A binder for this site on an Actinomycetota polyketide cyclase faces mixed chemistry. Nonpolar side chains on a helix and neighbouring strands lie among loops rich in glycine and acidic residues, and covering the greasy parts risks stripping water from charges and backbone groups that then need new partners.

Target sequence: MAHVREPTTSETQTISVSIEREPAEVYRYLIDPRHLPVWAAGLAQSVEQRDGQWVVDSGDGEWTVEFAPENSYGVADHVVTRPDGATQLNPMRVLPNGRGSEVTFTLFRAEIGDDAAAWASLQETIATDLRVLRDTLEGAG

Starting nanobody: QVQLQESGGGLVQAGGSLRLSCAASGSTSGAIAMTWYRQAPGKQREWVATMLNNGDTEYASSVEGRFTLSRDNAKNTVYLQMNSLKPEDTAVYYCNLIKTLGPYWGQGTQVTVSS

A model of the two together, with the target as the first chain:
Amino acid sequence: MAHVREPTTSETQTISVSIEREPAEVYRYLIDPRHLPVWAAGLAQSVEQRDGQWVVDSGDGEWTVEFAPENSYGVADHVVTRPDGATQLNPMRVLPNGRGSEVTFTLFRAEIGDDAAAWASLQETIATDLRVLRDTLEGAG
Amino acid sequence: QVQLQESGGGLVQAGGSLRLSCAASGSTSGAIAMTWYRQAPGKQREWVATMLNNGDTEYASSVEGRFTLSRDNAKNTVYLQMNSLKPEDTAVYYCNLIKTLGPYWGQGTQVTVSS
């Protein structure tokens, strides 16, 4: 007998970029919060370390960012905490791809709901951030 | 931190018009979209209209042609002009600011359209 459950999962999208740099180099760059204003400008316009915590200024308050502990798996997950105490996990990973790297970012549709345009715009914003990360690391400029 | 304040709701006869405002206090830097949702009694919250950061707009089919978004960047305010209102437009209207760091919600404003 089947029982009916309301789903608790939401749509996700994993966005990726290939970067022609070794994974160790990409990982080291990515987990350093001081680089956030370079590639993730929507998250951080400036960043500083205060009392052992990384504090970002996104223009509407001071938020904290905490990366997963340094690891050999390329896990660059980070949690951002807003001034109101709300948190957001940004799951990221650096993987080998040939002699280079593949960087992933997973989005969860969750609170966006039926707003397809906002969902698409969020995906494009993250894709743009990843392209900036690639261009920065590859020195394209 | 960003806070959103809706205003402009009220009671109006069918065929009438209202303009809702959603004013943001604080910076909207990094905004992806400002979105209106509505919820009628006994119904699920429903998407109404979205203004993307680049100024593009999208509307639910139930309101397209009747509702129009605009914004005043100097006031950090998005407007929803609601024309040709119908009783089925009766709902609490919520604005929502979507940023990469999750959304901010307003408290809502009641719109009641009498037949």

All structures and outcomes here come from computation, not from experiment. Numbering runs sequentially along each chain rather than by an antibody scheme, and "the baseline" means the best design so far.

### Trial 1: T28->I, L52->E

Binder T28 in CDR1 has no steady partner, while L52 in CDR2 rests on target A117. As long as both replacements are included, the binder is predicted to fall far below the baseline. No reliable pose emerges. A glutamate may be unwelcome against alanine on an acidic surface, though T28->I could contribute.

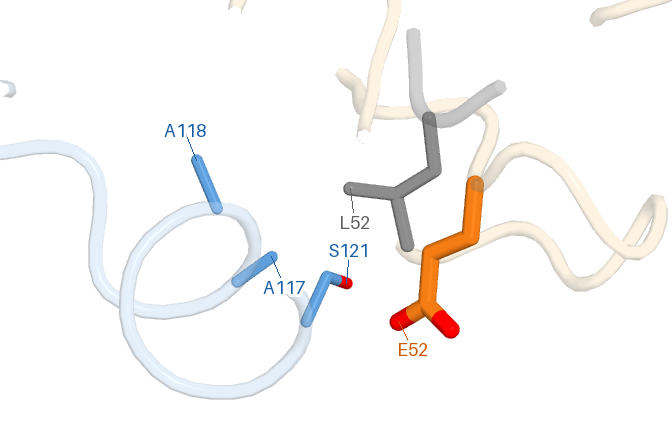
L52->E near target A117, A118 and S121, with the old side chain gray, the new one orange and target residues blue. Each close-up shows one of several predicted models, with close polar atoms joined by dashes; the text counts only contacts that most of the models share.

### Trial 2: I32->H, T50->H

Binder I32 lies against target helix residues S121 and L122, and binder T50 hydrogen-bonds to target D115. The predicted consequence is much worse binding. The complex cannot be placed with confidence; the bulky, polar rings may fit poorly at either spot.

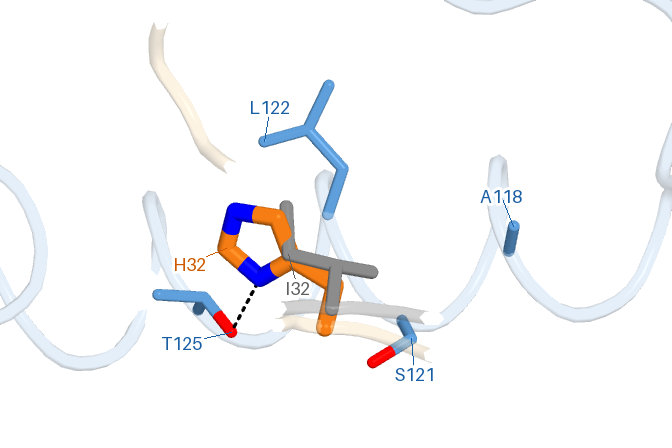
I32->H beside target A118, S121, L122 and T125.

### Trial 3: I98->V

Binder I98 in CDR3 contacts target I112. The I98->V variant is a keeper, predicted to bind better, and becomes the baseline. Valine, one carbon smaller, only grazes target A118, so the contacts do not explain the gain.

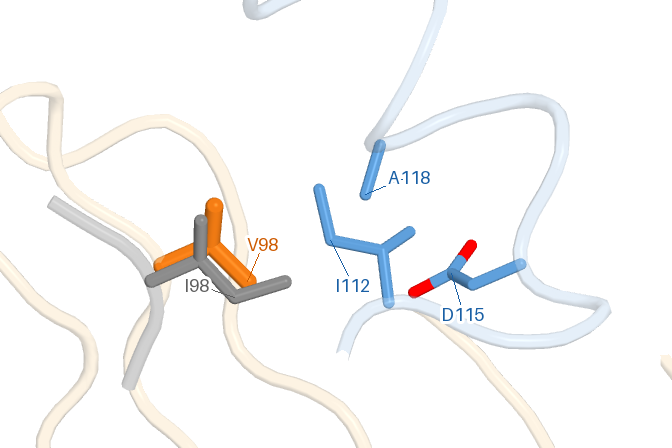
I98->V among target I112, D115 and A118.

### Trial 4: L101->H, Y104->Q

Binder L101 nestles against target L43, W63, V80 and Q88, and binder Y104 hydrogen-bonds to target D60. With these replacements, the binder is expected to underperform the baseline badly. There is no dependable pose. Histidine probably suits that mostly nonpolar patch poorly, but losing the tyrosine may also matter.

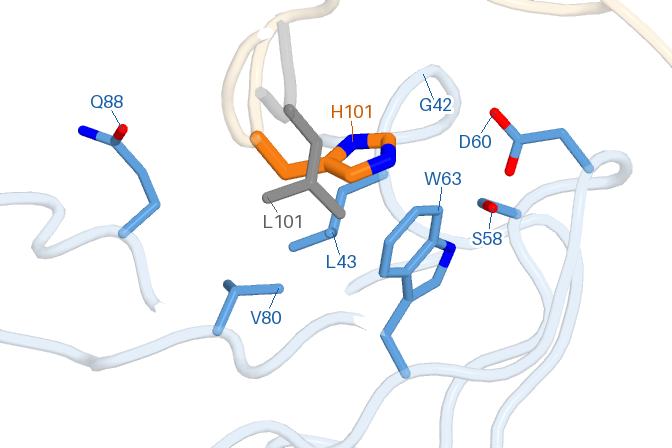
L101->H with target residues including L43, W63, V80 and Q88.

### Trial 5: I32->T

Binder I32, against target S121 and L122, now changes alone. Computed binding worsens sharply, and the pose is uncertain. Threonine keeps the branched shape but is shorter and carries a hydroxyl, which suggests the helix needs more hydrocarbon against it.

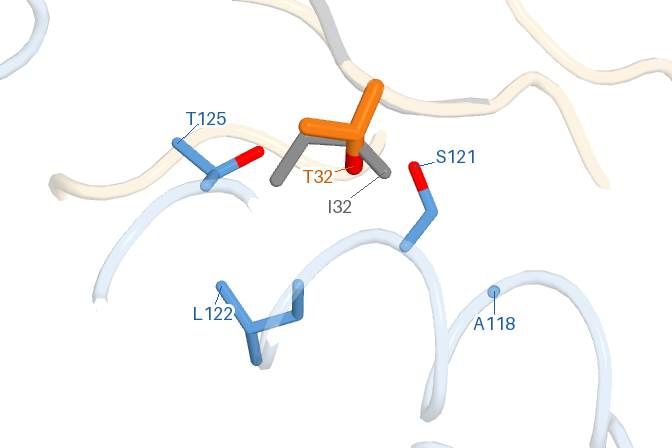
I32->T laid onto the earlier pose, beside target A118, S121, L122 and T125.

### Trial 6: S29->F, L101->I

Binder S29 hydrogen-bonds to target Q45, while binder L101 meets target L43, W63, V80 and Q88. This variant is one to keep: predicted binding improves, and both replacements carry forward.

F29 spreads over target A41, G42, L43, A44, Q45 and S58, and I101 retains the leucine's partners. Binder Q1 and I32 gain contact with target D84 and T125 respectively, and binder T100 hydrogen-bonds to the target G42 backbone. The ring's broad coverage is a plausible cause, although neither replacement is tested alone.

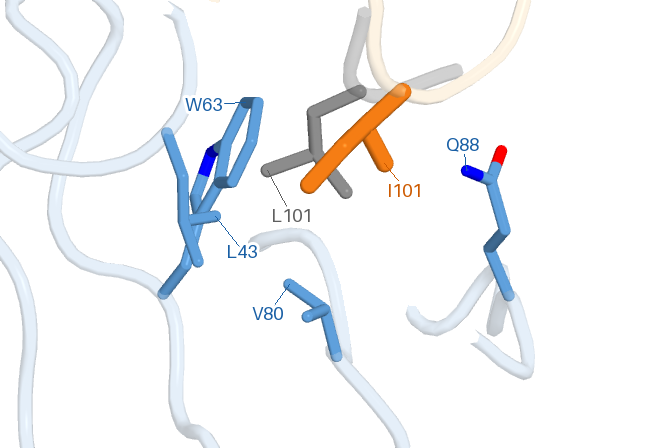
L101->I against target L43, W63, V80 and Q88.

### Trial 7: T100->P, I101->F

Binder T100 hydrogen-bonds with target G42 and Q88 and touches target L122; binder I101 occupies the patch around target W63. With this pair included, the binder is predicted to trail the baseline by a wide margin.

The pose changes: P100 takes target L43 and W63, while F101 stretches over target W63, V80, R82 and A86 through Q88. Proline lacks both a hydroxyl and a backbone NH, and phenylalanine may be too large for the original fit.

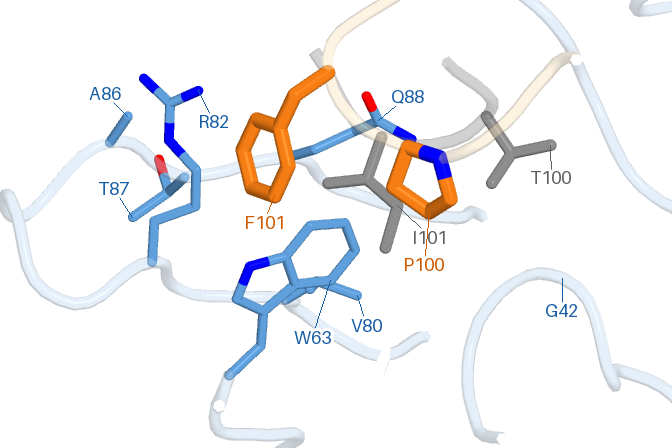
T100->P and I101->F with target residues including G42, W63, V80, R82 and Q88.

### Trial 8: I32->S

Binder I32 now touches target S121, L122 and T125. The modelled effect is a large loss of binding, with no trustworthy pose. As with threonine, a small polar side chain probably leaves the helix poorly covered.

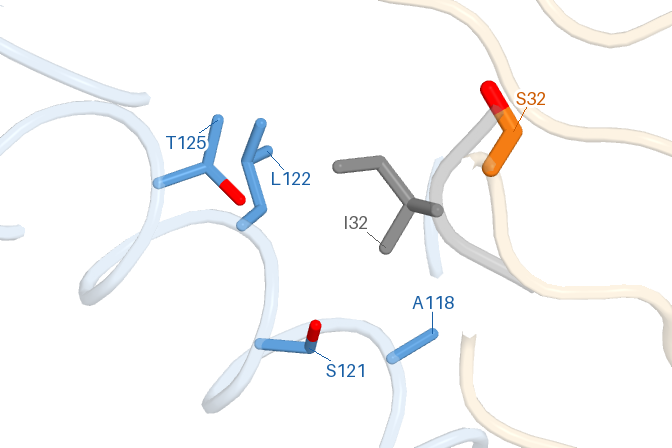
I32->S laid onto the earlier pose, near target A118, S121, L122 and T125.

### Trial 9: F29->L, L52->S

Binder F29 covers target A41 through Q45 and S58, and binder L52 touches target A117. This variant is dropped, with far weaker predicted binding. Its placement is unresolved. Both replacements remove nonpolar surface, so either could be responsible.

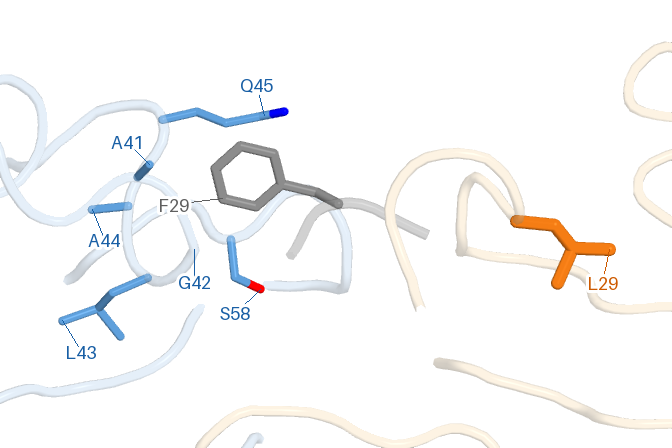
F29->L laid onto the earlier pose, by target A41 through Q45 and S58.

### Trial 10: N53->D, P103->V

Binder N53 in CDR2 makes no lasting contact. Binder P103 touches target E111 and hydrogen-bonds through its backbone to target R82. With both replacements, the binder is predicted to outbind the baseline, so they carry forward.

D53 still lacks a steady partner, and V103 keeps target E111 but loses the R82 bond. Binder A33 now meets target A118, while binder T100 trades its backbone bond to target Q88 for packing against G42 and T125. Removing proline may let CDR3 settle differently, but the aspartate's share is unknown.

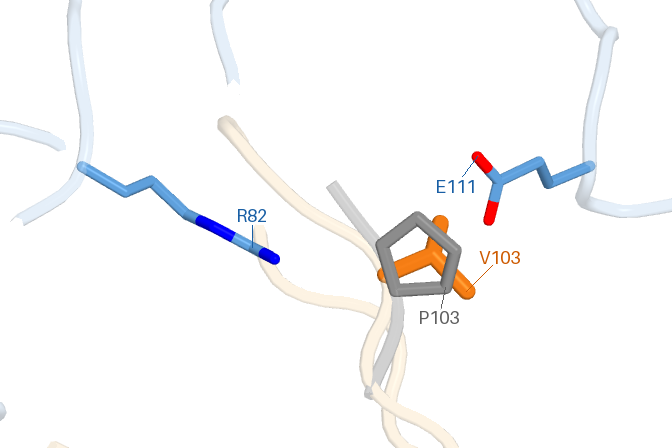
P103->V beside target R82 and E111.

### Trial 11: V98->S, G102->H

In this baseline, binder V98 contacts target I112, and binder G102 just brushes target Q88. The computed consequence is much weaker binding.

S98 still touches target I112, and H102 hydrogen-bonds to target R82. Despite some added packing, binder Q1 and K99 lose their bonds to target D60, and binder Y37 loses its bond to the target I112 backbone. Accommodating the pair seems to cost more than the new contacts return.

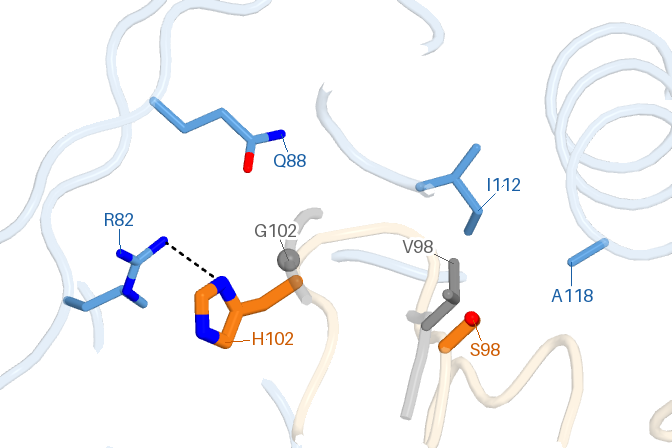
V98->S and G102->H with target R82, Q88, I112 and A118.

### Trial 12: S27->T, I32->R

Binder S27 lies on target G59 and D60, hydrogen-bonding to the G59 backbone, while binder I32 spans target A118, S121, L122 and T125. This variant is discarded, as predicted binding is far worse. No convincing pose appears. Arginine would fit the pattern of polar residues failing at 32, though S27->T may add to the damage.

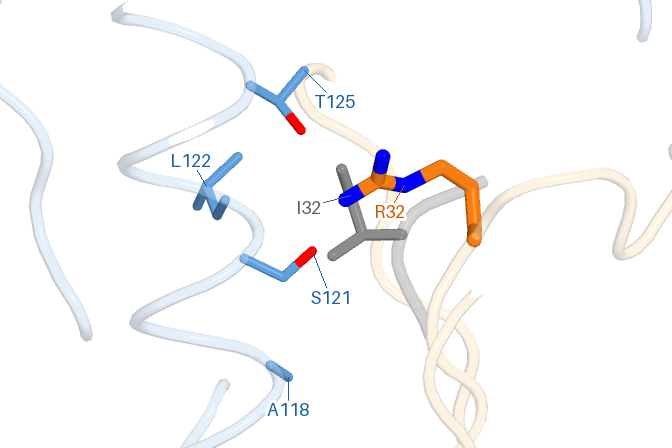
I32->R laid onto the earlier pose, against target A118, S121, L122 and T125.

### Trial 13: F29->D, T100->N

Binder F29 covers the target loop around G42, and binder T100 bridges target G42, L122 and T125. Carrying these replacements, the binder is expected to lag far behind the baseline. In a different pose, D29 has no steady partner and N100 only skims target G139. Losing both grips on the loop probably unseats the binder.

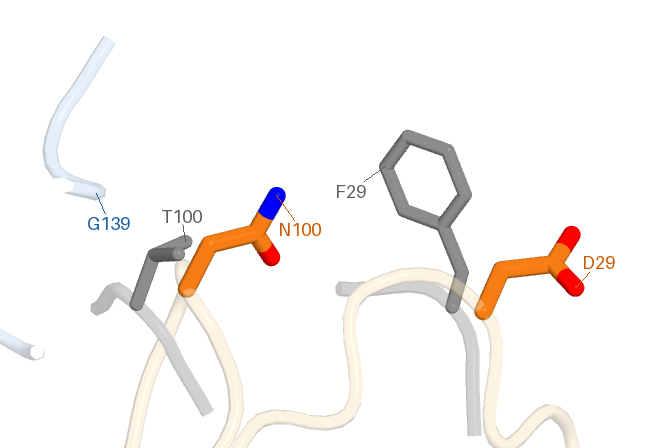
F29->D and T100->N with target G139, the old binder laid onto the new pose.

### Trial 14: F29->L, Y104->F

Binder F29 lies across that same loop, while binder Y104 hydrogen-bonds to target D60 and leans on R82. Predicted binding falls steeply. L29 reaches only target Q45, and F104 touches target W63 and R82 but has no hydroxyl for D60. Reduced coverage and the missing bond are both plausible causes.

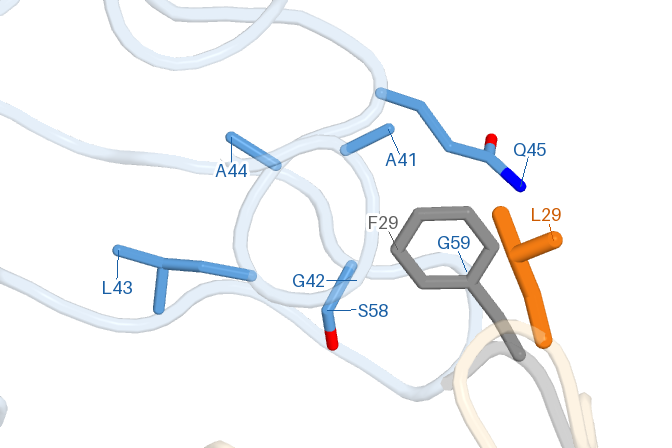
F29->L beside target A41 through Q45, S58 and G59.

### Trial 15: F29->Y, T35->I

Binder F29 contacts target A41 through Q45 and S58, and binder T35 hydrogen-bonds to target D115. This variant goes: it is modelled to bind much worse.

Y29 hydrogen-bonds to the target A41 backbone but loses L43, A44 and S58. I35 puts hydrocarbon against target D115, likely a poor trade for a hydroxyl. Binder Y37 and T100 also lose their bonds to the target backbone.

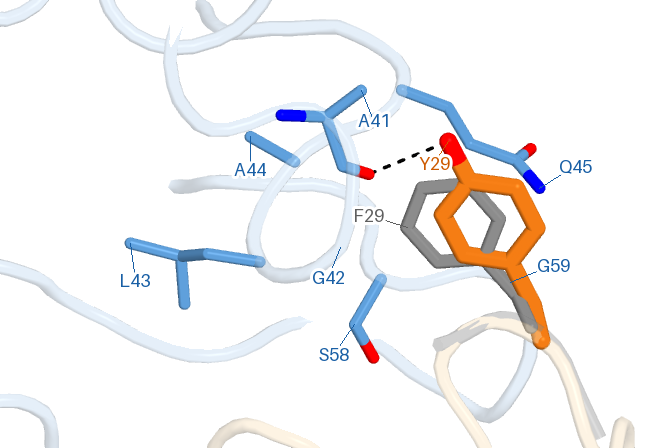
F29->Y near target A41 through Q45, S58 and G59.

### Trial 16: S27->D, K99->T

Binder S27 sits on target G59 and D60, and binder K99 forms a salt bridge with that aspartate. With both replacements present, predicted binding is far below the baseline. The pose shifts, and neither new residue holds a contact. Adding negative charge and removing positive charge beside target D60 probably turns attraction into repulsion.

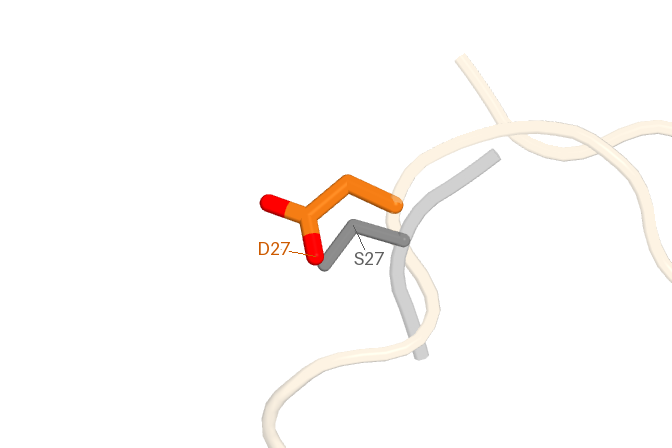
S27->D, the old binder laid onto the new pose, with no target residue close enough to draw.

### Trial 17: F29->V, I101->T

Binder F29 covers the target loop around G42, and binder I101 meets target L43, W63, V80 and Q88. Computed binding deteriorates greatly, without a credible pose. Valine probably covers too little of the loop, and threonine brings a hydroxyl to a greasy patch; their effects cannot be separated.

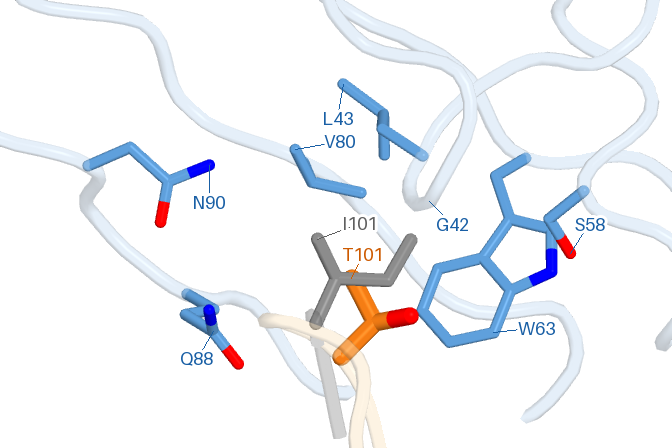
I101->T with target residues including L43, W63, V80 and Q88.

### What the predictions favor

The best design carries S29->F, N53->D, I98->V, L101->I and P103->V. It is predicted to bind far better than the starting nanobody, with a confidently modelled interface.

Final sequence: QVQLQESGGGLVQAGGSLRLSCAASGSTFGAIAMTWYRQAPGKQREWVATMLDNGDTEYASSVEGRFTLSRDNAKNTVYLQMNSLKPEDTAVYYCNLVKTIGVYWGQGTQVTVSS

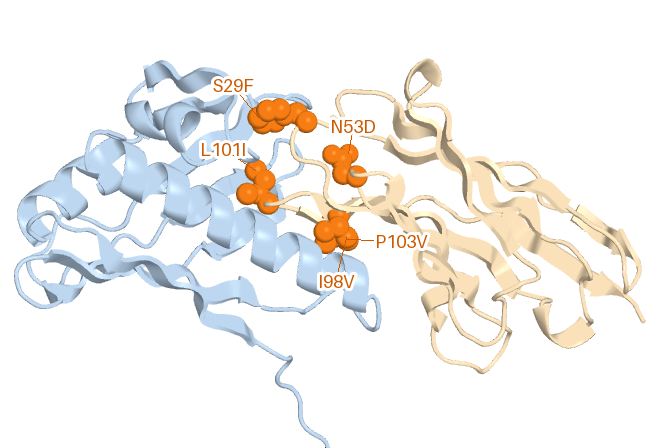
The final complex, target pale blue and binder pale orange, with side chains that differ from the start as orange spheres.

The predictions favor three nonpolar anchors on the binder: phenylalanine at 29 across target A41 through Q45, isoleucine at 32 against the target helix, and isoleucine or leucine at 101 on target L43, W63 and V80. Of these, only position 32 is tested alone. A single replacement also supports valine over isoleucine at 98.

Around the anchors, the favored design gives the target's acids polar partners: binder K99 and Y104 for target D60, and binder T35 and T50 for target D115. The predictions argue against polar residues at 32 and, less firmly because those changes come in pairs, against shrinking or hydroxylating F29, polar or aromatic residues at 101, polar residues at 52, bulk at 102, and negative charge facing target D60.